Scientist: The target is the flagellar secretion chaperone FliS from Gammaproteobacteria.

Target sequence: MMVKNPAINSYRQAASSEAMYATPFRLVQMLMTGALDGMANARGSIIRKEHEARNNEIKWVISVIDALRGALDFEQGGEIANNLDMLYDYMIRRLFTANVEQDVDALDEVISLLKEIKTAWDAMPEVIQNASNIKDVVRDL

Starting minibinder: MSKKEKFEKAEKELEEALKKGDMPGIAKALVEMIKNSDDEDEVEYLENFYDAFINGSLNDPKKRKKFEDVLIEKGYIEKQ

All structures and binding effects here are computed, and none has been tested by experiment.

What does the binder edit A27W do?

Colleague: Computed binding goes down sharply. A27, in the binder's second helix, rests against target M124, and with tryptophan there the complex has no reliable predicted arrangement. The space probably suits a methyl group and cannot take a large double ring. The starting sequence remains the working design.

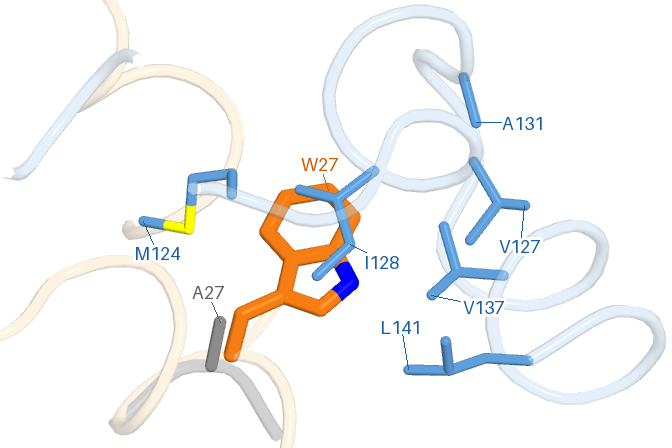
A27W is overlaid on the earlier pose near target M124 and I128, with the old side chain gray, the new one orange and target residues blue. These views use one predicted model apiece and draw its polar contacts as dashes; a bond that most other predictions lack is treated as absent in the text.

Scientist: And M23F, in the same helix?

Colleague: That is expected to be a stronger binder, and it becomes the working design. Phenylalanine meets the same target residues as methionine: L84, A120 and W121. Its rigid ring may fill this hydrophobic patch better than a flexible chain, even though binder P24 loses touch with target M124.

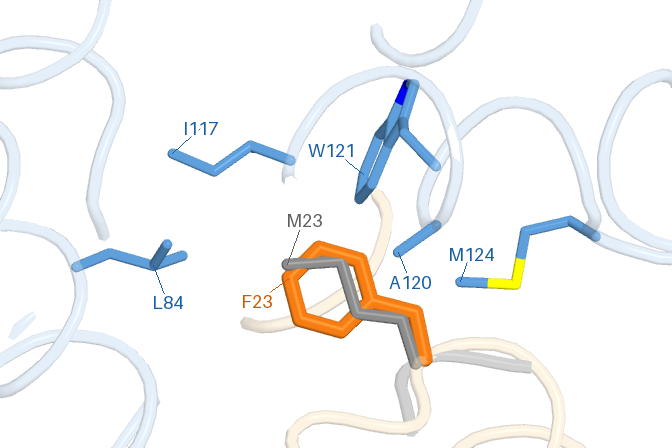
M23F is shown with target L84, A120 and W121.

Scientist: What about L18W, in the first helix?

Colleague: It is predicted to bind far more weakly, so L18 stays. Leucine makes an aliphatic contact with target I80, whereas the tryptophan variant cannot be placed with confidence. Excess bulk is a plausible cause.

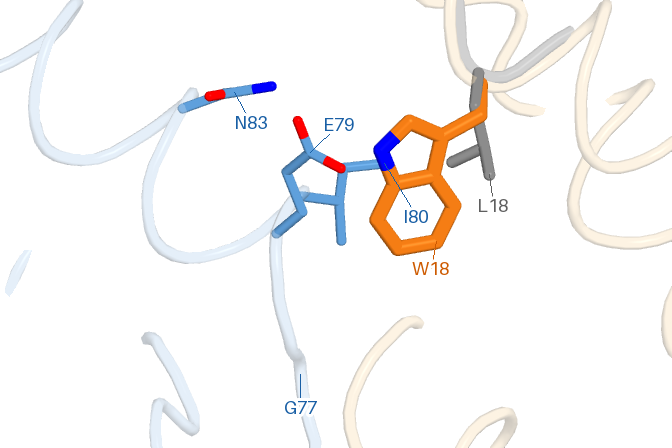
L18W appears beside target E79, I80 and N83.

Scientist: How does F53M fare?

Colleague: Computed binding falls a long way, and F53 is retained. From the third helix, its ring spans target I80 and M124. With methionine, no dependable binding mode emerges, which suggests that bridging those residues takes a broad, rigid side chain as well as a hydrophobic one.

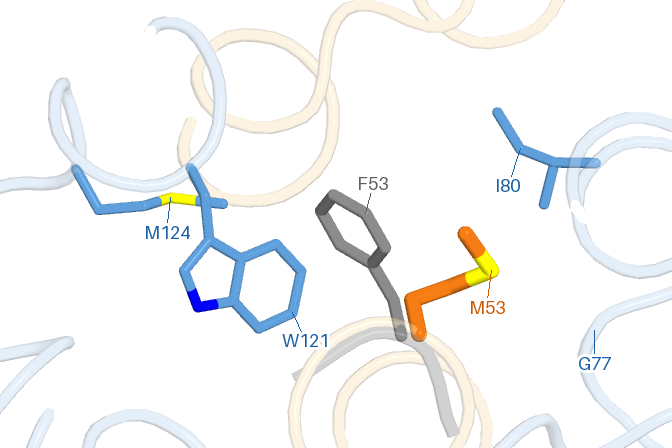
F53M is drawn among target I80, W121 and M124.

Scientist: The next step is V31Y+I54V. What happens?

Colleague: The pair is expected to make a much weaker binder, so neither edit is kept. Binder V31, in the second helix, touches target V138 and L141, while binder I54, in the third, lies against target M124 and I128. The variant's placement is uncertain. Tyrosine could crowd one site and valine underfill the other, but their effects cannot be separated.

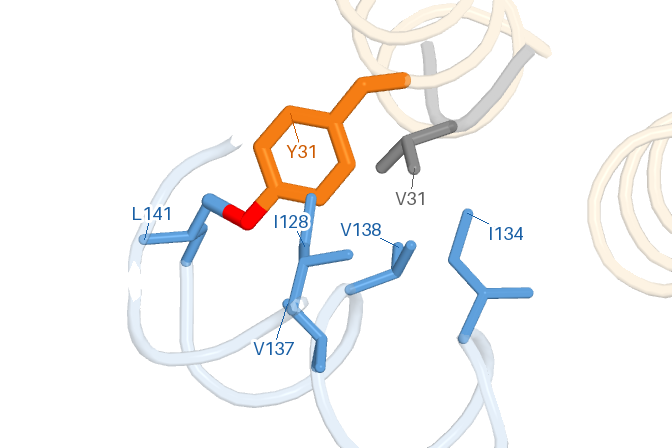
V31Y is shown near target I134, V138 and L141.

Scientist: And R64W+V70F, in the fourth helix?

Colleague: Computed binding drops steeply, and the working design is unchanged. Binder R64 hydrogen-bonds to the target backbone at A19, M20 and A22 and leans on target L27. Binder V70 nestles among target L31, W60 and V64. The edited design yields no trustworthy complex. Tryptophan cannot reproduce arginine's spread of hydrogen-bond donors, and phenylalanine may be too large; either could be responsible.

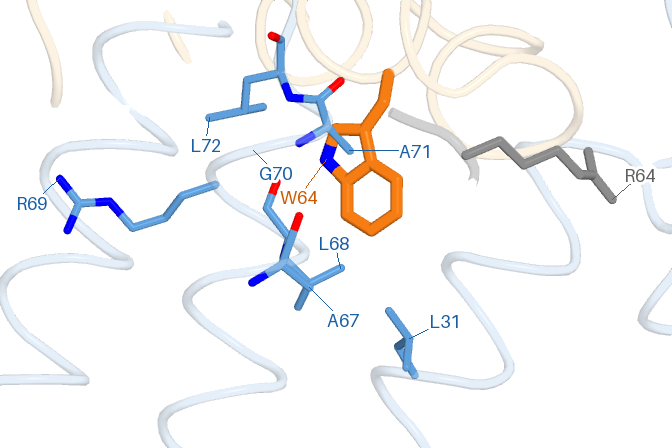
R64W is overlaid on the earlier pose, with target L31, A67 and A71.

Scientist: What comes of E78N, near the end of that helix?

Colleague: Predicted binding is about the same, and E78 stays. Its backbone hydrogen bond to target S16 gives way to a glancing contact, and binder Q80 leaves target M20. These peripheral interactions seem to contribute little.

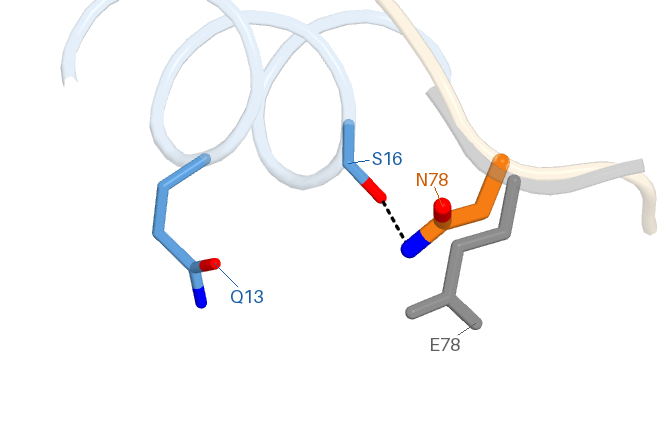
E78N appears with target Q13 and S16.

Scientist: What about F23W+K63Q?

Colleague: Computed binding holds roughly level, so the pair is not carried forward. Binder W23 keeps the phenylalanine's partners and also reaches target I117. In the fourth helix, K63 only grazes target G70, whereas glutamine hydrogen-bonds to that backbone and lies against target G70 and A71. Elsewhere, binder Y50 gains target I128, but binder F49 and Q80 lose target G77 and M20, respectively. Gains and losses may cancel; a new contact alone does not guarantee improvement.

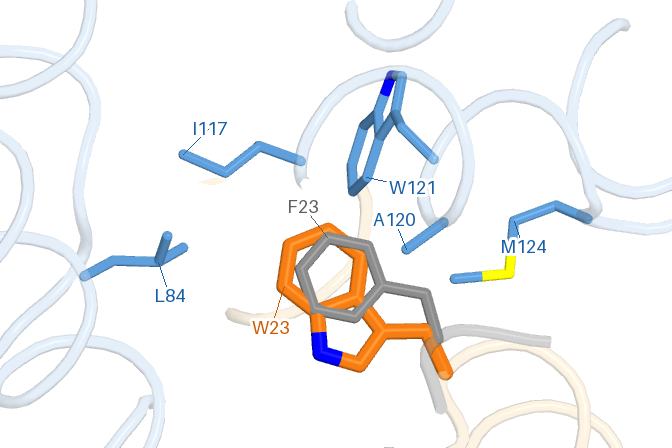
F23W is drawn with target L84, I117 and W121.

Scientist: How does P24L+A52L turn out?

Colleague: A far weaker binder is expected, and both edits are dropped. Binder P24, early in the second helix, touches target A123, and binder A52, in the third, sits against target D73 and Q76. The leucine variant has no convincing fit to the target. At least one of these sites may lack room for a longer, branched side chain.

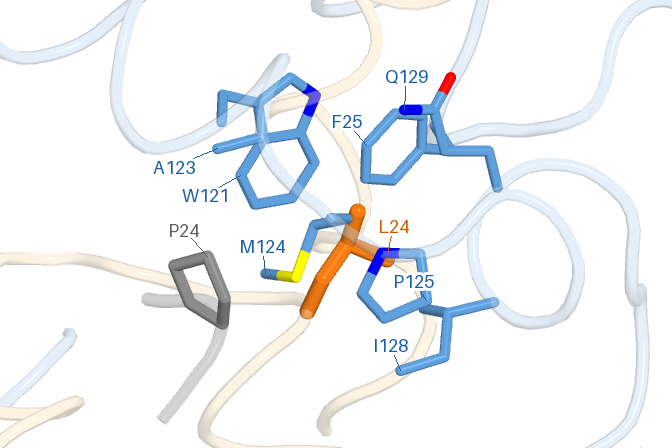
Binder P24L is overlaid on the earlier pose near target A123, M124 and P125.

Scientist: And Y50S, in the third helix?

Colleague: Computed binding goes down heavily, so Y50 remains. Its ring covers target I134, and the serine variant cannot be positioned reliably. Serine keeps a hydroxyl but lacks the ring, so the missing nonpolar surface is the likely problem.

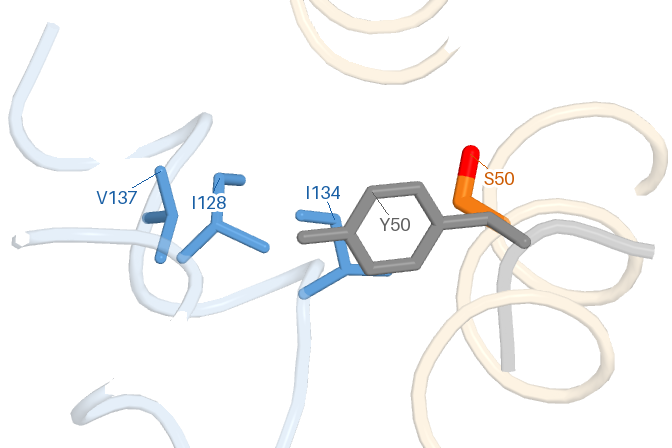
Y50S is shown beside target I128, I134 and V137.

Scientist: What does K28I do in the second helix?

Colleague: Computed binding goes up, and I28 joins F23 in the working design. K28 touches target P125 in the starting complex but has no consistent partner going into this step. Isoleucine settles against that proline, whose nonpolar ring probably suits a compact hydrocarbon better than a mobile, charged lysine.

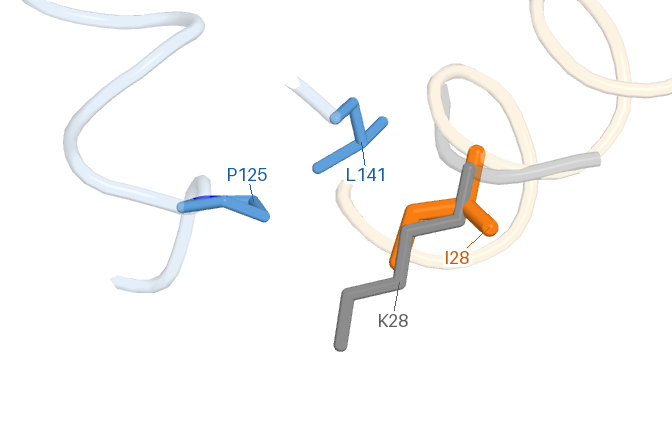
K28I appears with target P125 and L141.

Scientist: What about S57E+I77W?

Colleague: It is expected to be a much weaker binder, and neither edit stays. S57, in the binder loop before the fourth helix, hydrogen-bonds to the target backbone at G70 and A71. Glutamate still touches A71, but of those bonds only the one between backbones survives, and its negative charge lies near target D73. In the fourth helix, binder I77 touches target A19, while tryptophan also reaches target L27 and M30. The binder shifts, and its F67 loses target L27, V28 and L68. Charge repulsion, displacement by the tryptophan, or both could explain the result.

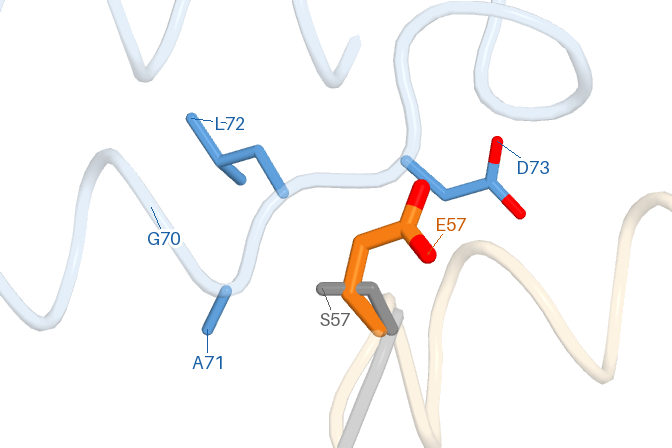
S57E is drawn with target G70, A71 and D73.

Scientist: And S57N?

Colleague: Predicted binding rises, and the working design takes N57. Asparagine preserves the main-chain bond with target A71, rests against that residue, and hydrogen-bonds to the target backbone at G70 and now L72. A neutral amide seems to offer more reach than serine without bringing a negative charge toward target D73.

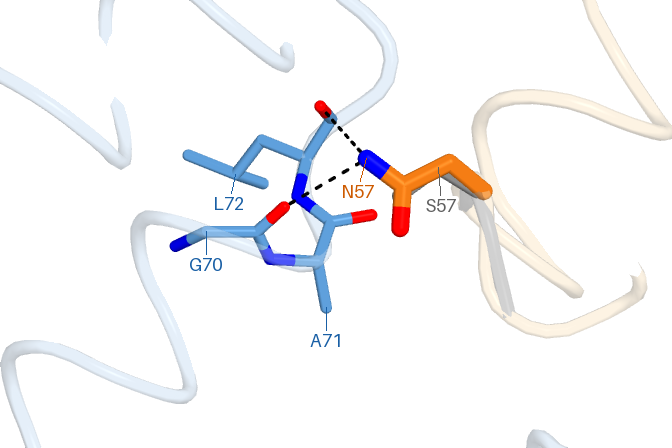
S57N is shown with target G70, A71 and L72.

Scientist: What happens with F67V+L71Y, both in the fourth helix?

Colleague: Together they are expected to make a stronger binder, so both are carried forward. Binder F67 touches target L31, A67 and A71, whereas valine touches target L27 and L31. At binder position 71, tyrosine retains leucine's contacts with target M30 and L31, hydrogen-bonds to their backbone, and reaches target A19. Binder R64 gains a bond to the backbone of target M20, while binder Y76 loses target G34 and W60 and binder I77 loses target A19. Shrinking one residue may let its larger neighbor settle in, but neither edit can be credited alone.

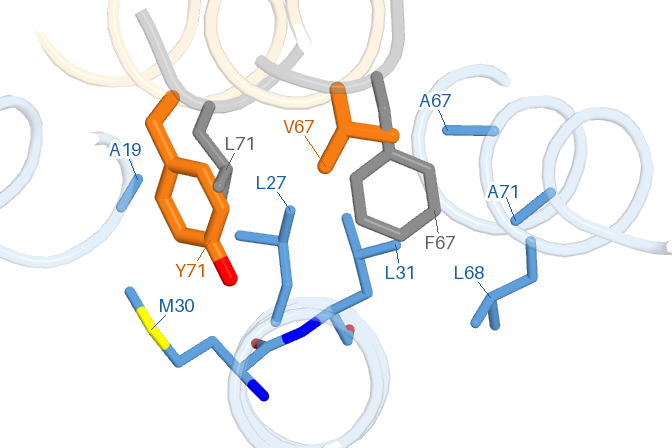
F67V+L71Y appears among target A19, L27, M30 and L31.

Scientist: How about L14Y, in the first helix?

Colleague: There is little change in computed binding, and L14 stays. Leucine has no stable target partner, while tyrosine hydrogen-bonds to target E79. Binder L18 also trades target I80 for E79. The new bond may merely offset that lost hydrophobic contact, or gain little over bonding to water.

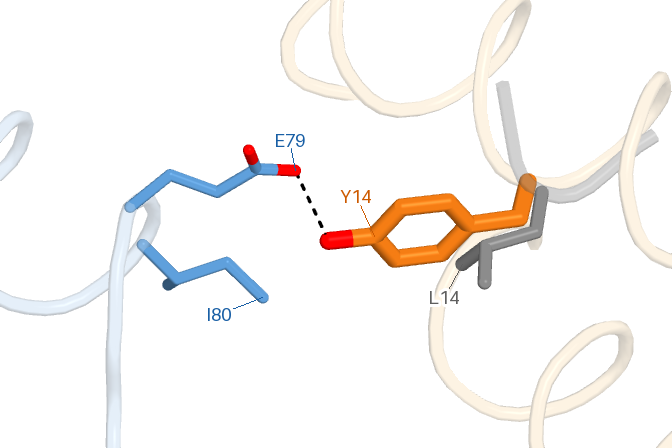
L14Y is drawn beside target E79 and I80.

Scientist: And I34Q, in the second helix?

Colleague: Computed binding goes down, so I34 is kept. Both side chains meet target I134 and V138. Binder A27 even gains target I128, and binder V31 gains target I134 and V137, so the contacts alone do not explain the decline. Placing a polar amide against hydrocarbon may cost favorable interactions with water.

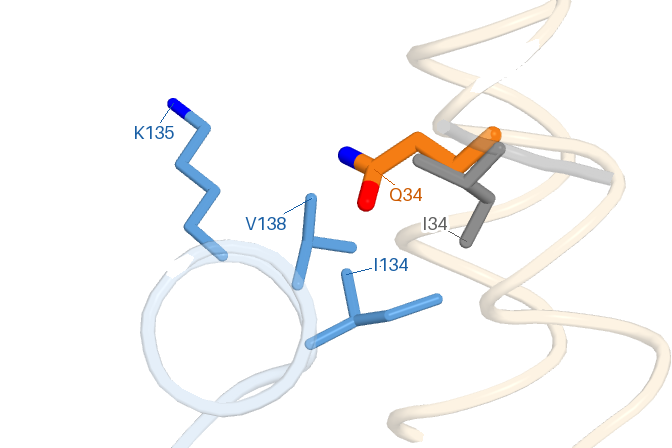
I34Q is shown with target I134, K135 and V138.

Scientist: Which design ranks best overall?

Colleague: The one carrying M23F+K28I+S57N+F67V+L71Y. It is expected to be a much stronger binder than the start, and its interface is predicted with confidence.

Its sequence: MSKKEKFEKAEKELEEALKKGDFPGIAIALVEMIKNSDDEDEVEYLENFYDAFINGNLNDPKKRKKVEDVYIEKGYIEKQ

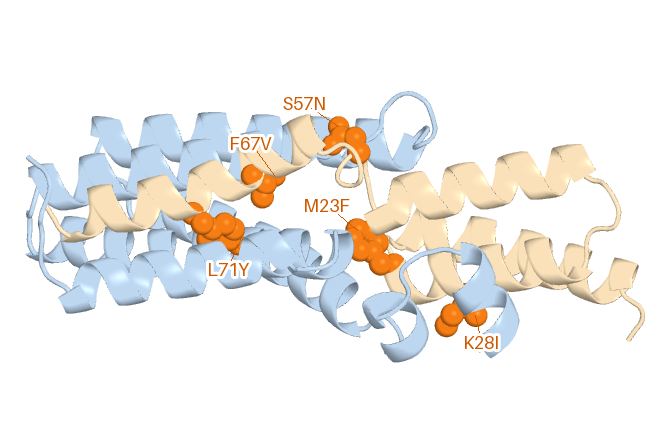
The whole final complex shows the target in pale blue and the binder in pale orange, with side chains that differ from the start as orange spheres.

Scientist: What does this target want from a binder?

Colleague: The predictions favor hydrophobic side chains sized to their sites. On the binder, that means an aromatic ring at 23 against target L84, A120 and W121, F53 across target I80 and M124, and Y50 over target I134. Aliphatic residues suit binder positions 18, 28 and 34, facing target I80, P125 and V138, respectively.

They also favor polar groups that reach the target backbone, as binder N57 and R64 do, and the binder pair V67 and Y71 around target L31.

They disfavor tryptophan at binder 18 or 27, loss of the ring at 50 or 53, and a polar amide at 34. Extra bulk at binder 24, 31, 52, 64, 70 or 77, a smaller residue at 54, and a negative charge at 57 near target D73 also look risky, although that evidence comes only from paired edits.